The target is a bacterial protein of the TfoX/Sxy family, possibly just one domain of it. The site of interest is a mostly helical surface, formed by a stretch near the middle of the chain and another near its C-terminal end. The binder is a nanobody of 115 residues.

Target sequence: MDTAERYATVVKALRRSRGVTTDAKGGFGTGALKTNDRIFAMLASGDRFVVKLPRSRVDALVDAGEGERYDPRHDGRLMKEWLVVGSRDGARWLALAKEALQFVRG

Starting nanobody: QVQLQESGGGLVQAGGSLRLSCAVSGISVSSAIMYWYRQAPGKQRELVAIILPDGFIYYADSAKGRFTISRDNTKNTVYLQMDNLKPEDTAVYYCNAYNPDGFYWGQGTQVTVSS

Residues are numbered sequentially along each chain, without an antibody numbering scheme. All structures and outcomes here are computed predictions, untested by experiment. Each trial makes one or more replacements in the nanobody and is compared with the incumbent, the best design so far. The first incumbent is the starting sequence, which the model cannot place on the target with confidence.

Is the I33P/L52Q variant going to bind the target worse? Yes, it is predicted to. Proline removes a backbone hydrogen-bond donor from CDR1, while glutamine puts a polar group in place of a hydrophobic one in CDR2. Either could be costly, but neither design has a reliable pose, so contacts cannot settle it.

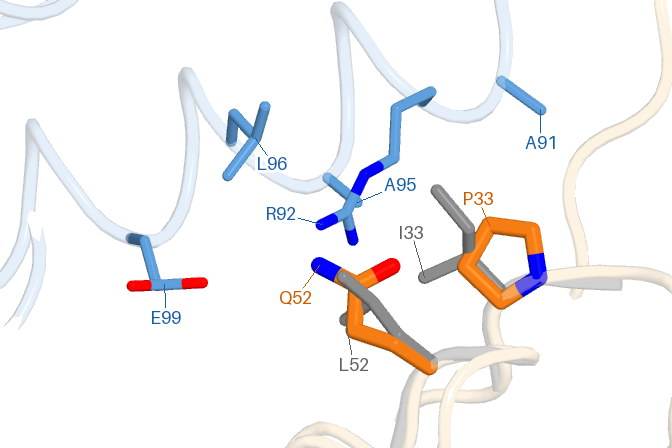
I33P/L52Q near target A91, R92, A95, L96 and E99, with the old binder laid onto the new pose, old side chains in gray, new ones in orange and target residues in blue. Throughout, dashed lines are the polar contacts of just the one model drawn; some don't hold up in repeat predictions, and the text doesn't count them.

Does L52V/D54L give the target a stronger partner than the incumbent? No, the prediction is a weaker one. Both replacements fall in CDR2, shortening one hydrophobic side chain and trading a negative charge for another hydrophobic one. The placement remains uncertain, and their effects cannot be separated.

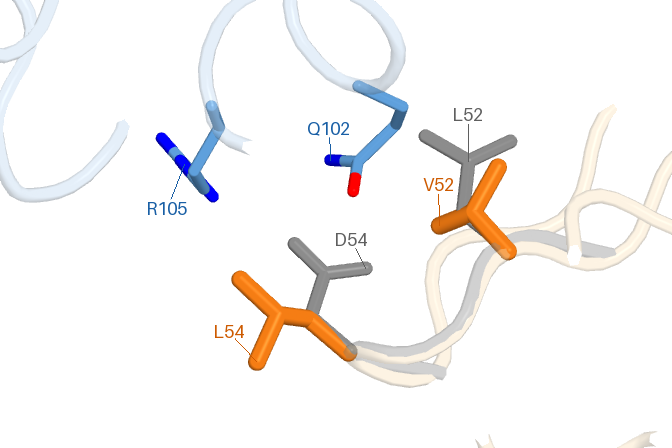
L52V/D54L near target Q102 and R105, with the old binder laid onto the new pose.

Is this binder improved by Y98F? It appears not; predicted binding is about the same. This CDR3 replacement keeps the aromatic ring and drops only its hydroxyl, which seems to matter little in a design that still lacks a settled pose. The starting sequence stays.

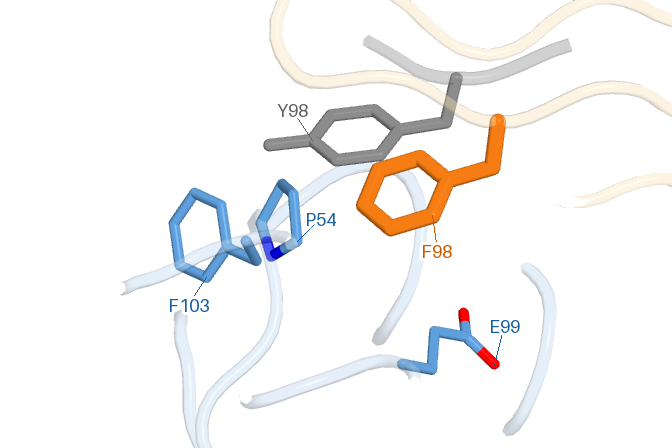
Y98F with target P54, E99 and F103.

Should we expect I50R/P100Q to boost binding? No, expect a decline. A long, positively charged side chain replaces a hydrophobic one in CDR2, and CDR3 loses the restraint of a proline. There are no trustworthy contacts to show which change matters.

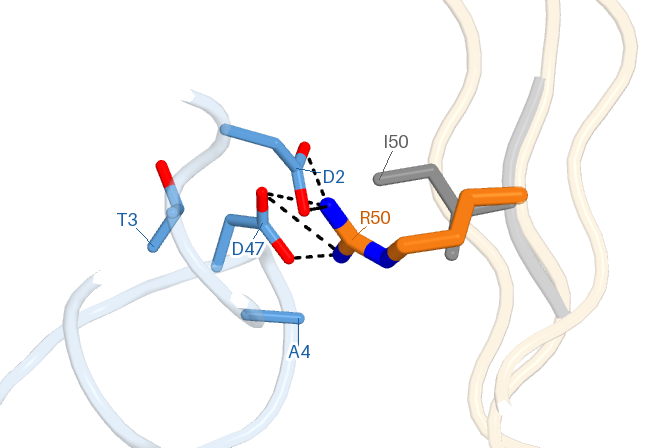
I50R near target D2, T3, A4 and D47, with the old binder laid onto the new pose.

Will F103Y make the nanobody bind worse? Yes, according to the prediction. The only addition is a hydroxyl on a CDR3 ring. Burying such a group without a hydrogen-bond partner can be costly, though the pose is too uncertain to say that this happens here.

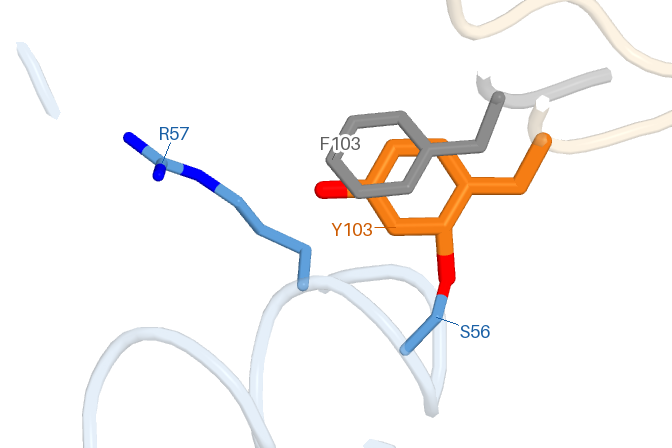
The nanobody's F103Y with target S56 and R57.

Would Y98W make a stronger partner for the target? No, the model rates it about equivalent. CDR3 position 98 thus tolerates the larger ring system of tryptophan as well as phenylalanine. Neither produces a convincing pose, and the incumbent keeps its tyrosine.

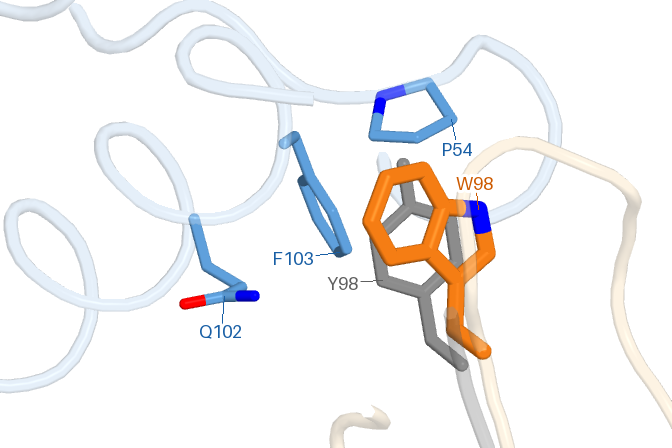
Y98W with target P54, Q102 and F103.

Does D54E/Y98F improve the binder? It appears not; predicted binding worsens. Since Y98F alone makes little difference, suspicion falls on D54E, which keeps the negative charge in CDR2 but extends it by one carbon. Reach may matter here, although there is no dependable pose to confirm it.

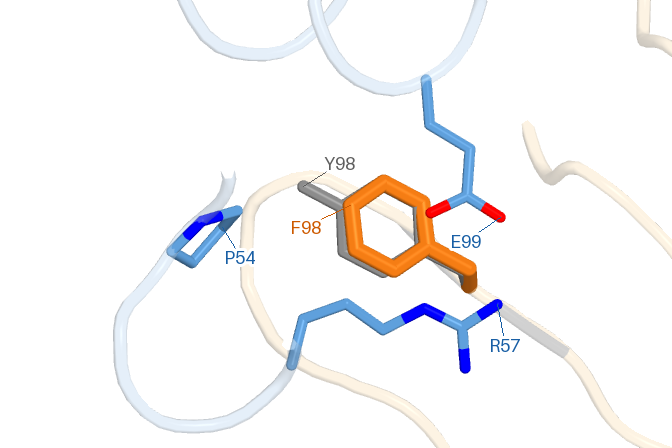
Y98F near target P54, R57 and E99, with the old binder laid onto the new pose.

Is a boost in binding likely from Y58Q/P100N? No, a decline is predicted. Polar amides take the place of an aromatic ring in CDR2 and the proline in CDR3. The nanobody's position on the target is still unresolved, and the loss cannot be assigned to either replacement.

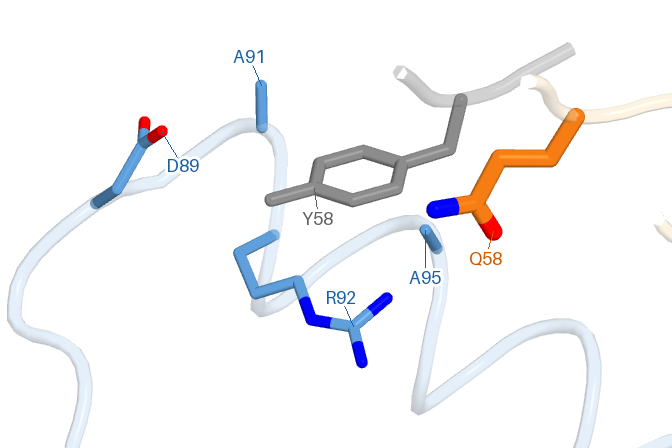
Y58Q with target D89, A91, R92 and A95.

Is Y35R going to weaken binding? Yes, the modelled binding is worse. Arginine replaces a flat CDR1 ring with a flexible, positively charged chain. This single replacement suggests that tyrosine suits the position better, though neither design is placed well enough to show why.

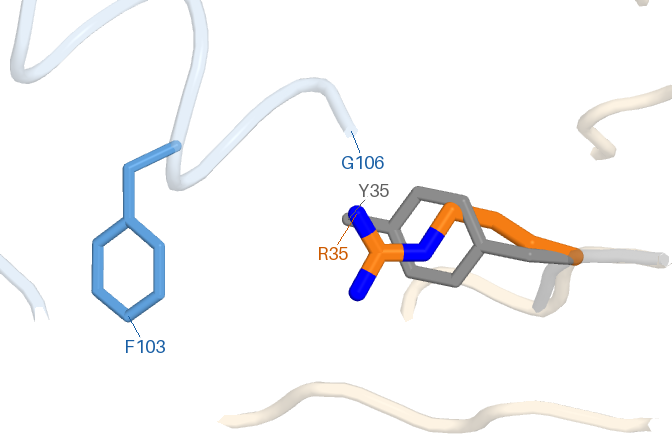
Y35R near target F103 and G106, with the old binder laid onto the new pose.

Does Y98G offer the target a stronger partner? No, a weaker one is predicted. Glycine removes the CDR3 side chain altogether and loosens the backbone. Even without a reliable pose, the contrast with phenylalanine and tryptophan hints that this position needs some bulk.

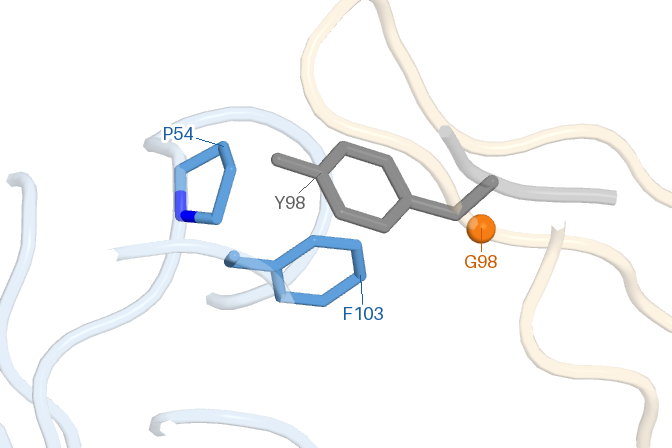
Y98G with target P54 and F103.

Is the design improved by P53A/F56N? It appears not; computed binding gets worse. CDR2 loses both a rigid proline and a hydrophobic ring, so a change in loop shape and a loss of packing surface are both plausible causes. The uncertain pose cannot distinguish them.

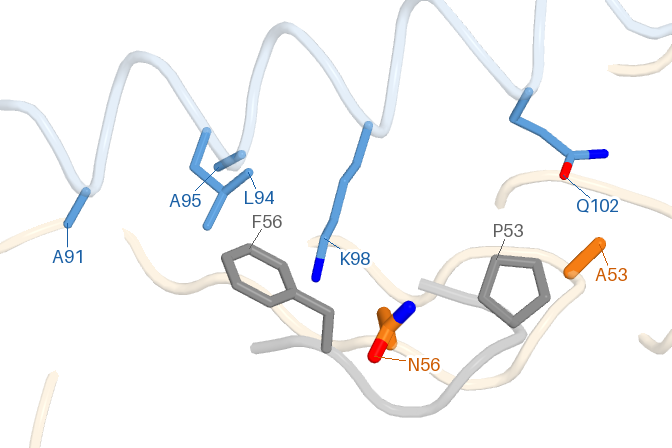
P53A/F56N with target A91, L94, A95, K98 and Q102.

Should we expect Y98A to strengthen binding? No, expect it to fall. Alanine is less flexible than glycine but also loses, so the missing ring is the likelier explanation for both. Contacts remain unreliable, but the pattern at this CDR3 position is consistent: aromatics are tolerated and tiny residues are not.

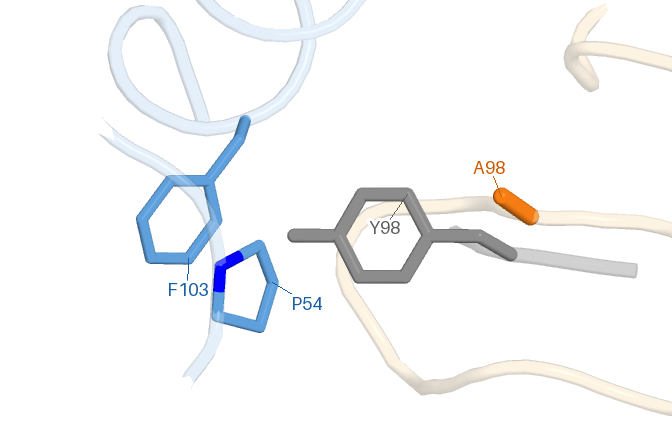
Y98A with target P54 and F103.

Will the Y58E variant bind worse than the incumbent? Yes, that is the prediction, again without a settled pose. Glutamate removes the CDR2 ring and adds a negative charge. The earlier pair containing Y58Q also lost, so removal of the ring may be the common cause.

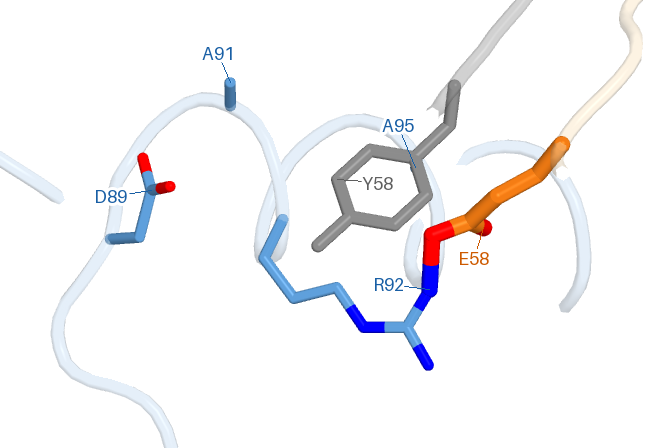
Y58E with target D89, A91, R92 and A95.

Does L52F give the target a stronger partner? Yes, a far stronger one in the prediction. With leucine at this CDR2 position the model could not place the nanobody confidently. With phenylalanine it can, and the ring rests against target A95, K98 and E99.

Alanine's small side chain leaves room on a helix surface, and lysine and glutamate have hydrocarbon stems beneath their charged tips. A broad, flat ring probably covers this patch better than leucine does. L52F is carried forward as the new incumbent.

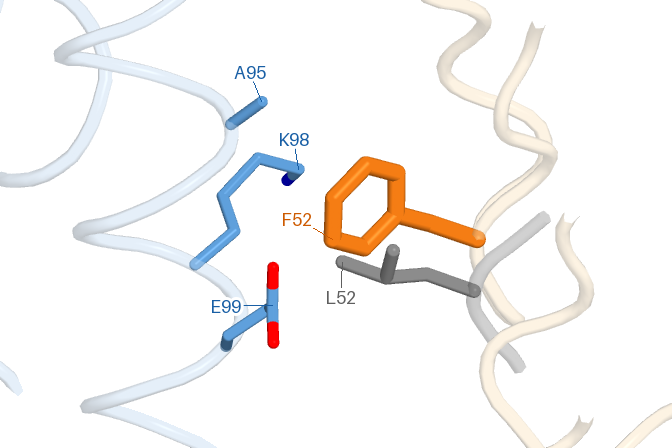
L52F with target A95, K98 and E99.

Is this binder improved by S28T/P100G? It appears so; predicted binding strengthens. CDR1 position 28 makes no consistent contact with the target as either serine or threonine. In CDR3, P100 lay against target G106, and glycine gives up that contact without forming a lasting new one.

The contacts therefore do not explain the gain. The loops may settle more comfortably, but neither replacement is tested alone, and the earlier pairs that removed P100 from the starting design both lost. S28T and P100G join L52F in the incumbent.

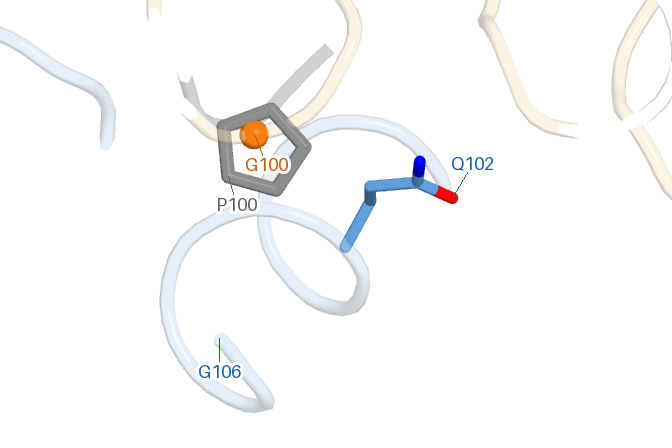
P100G with target Q102 and G106.

Should we expect a boost from F52L/Y98F? No, expect a steep decline. In the incumbent, F52 in CDR2 covers target A95, K98 and E99, while Y98 in CDR3 sits against target P54, Q102 and F103. After the two replacements, the pose is no longer reliable.

The return to leucine is the likely cause, since it undoes the large gain from L52F and Y98F alone was neutral. That neutral result came from the starting design, however, so a role for the hydroxyl cannot be excluded. The incumbent stands.

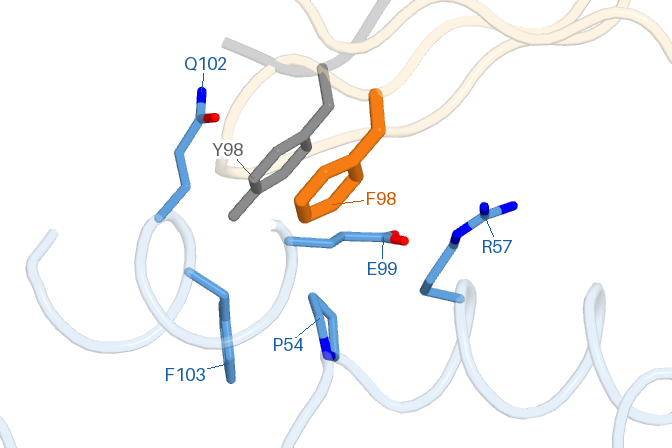
Y98F with target P54, R57, E99, Q102 and F103.

Is the S31T/D101K variant going to bind worse? No, it is predicted to bind better. CDR1 position 31 forms a backbone hydrogen bond to target Q102 both before and after. CDR3 position 101 reverses its charge, but neither aspartate nor lysine stays in contact with the target.

The gain has no evident source in the contacts. Threonine might steady the loop, or the charge reversal might act at a distance, and the pair does not tell us which. Both replacements enter the incumbent.

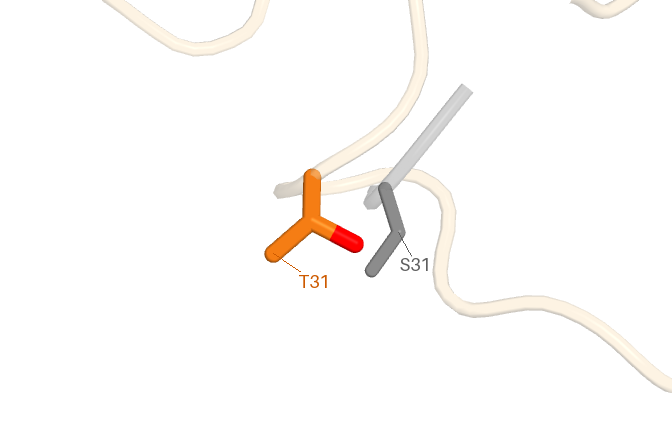
S31T, with no target residue close enough to be drawn.

Would D54N give the target a stronger partner than the incumbent? No, a far weaker one is predicted. D54 in CDR2 forms a salt bridge with target K98, whereas asparagine, similar in size but neutral, only grazes that lysine. The nanobody's F56 also loses its packing against target A95, and its D61 comes close to target D89, bringing like charges together.

These wider changes suggest that the salt bridge helps hold the nanobody in position. The earlier losing pairs with D54L and D54E fit a need for aspartate's charge and length together, though neither isolates it. D54 stays.

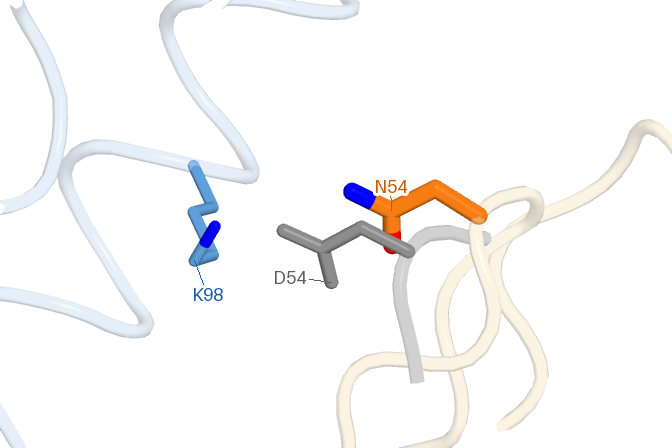
D54N with target K98.

The best design overall carries S28T/S31T/L52F/P100G/D101K. It is predicted to bind far better than the starting nanobody, and its interface is modelled with confidence.

Final nanobody: QVQLQESGGGLVQAGGSLRLSCAVSGITVSTAIMYWYRQAPGKQRELVAIIFPDGFIYYADSAKGRFTISRDNTKNTVYLQMDNLKPEDTAVYYCNAYNGKGFYWGQGTQVTVSS

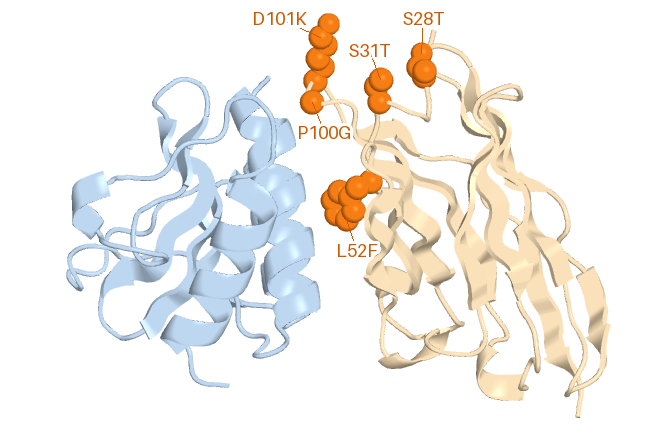
The final complex, with the target in pale blue, the nanobody in pale orange and the side chains that differ from the start as orange spheres.

What the predictions favor against this target is, above all, aromatic packing along its C-terminal helix, supported by a well-placed negative charge. CDR2 supplies both. The nanobody's F52 covers target A95, K98 and E99, its F56 meets target L94, A95 and K98, and its Y58 lies against target A91, R92 and A95. Its D54 pairs with the charged tip of target K98. Phenylalanine at 52 and aspartate at 54 have the strongest support, while the case for the ring at 56 rests on its contacts and one paired trial.

In CDR3, the predictions favor an aromatic at 98, facing target P54, Q102 and F103, and phenylalanine at 103, against target R57. In CDR1, Y35 packs against and hydrogen-bonds to target E99, I33 touches target E99 and Q102, and T31 makes the backbone hydrogen bond to target Q102. The framework adds hydrogen bonds from Y37 to target R57 and from Q44 to the backbone of target D63, though no trial tests them. T28, G100 and K101 are worth keeping as parts of winning pairs, despite having no steady contacts.

The predictions argue most strongly against leucine at nanobody position 52 and against neutralizing the charge at 54. On the less certain evidence of the starting design, they also disfavor tiny residues at 98, arginine at 35, glutamate at 58 and tyrosine at 103.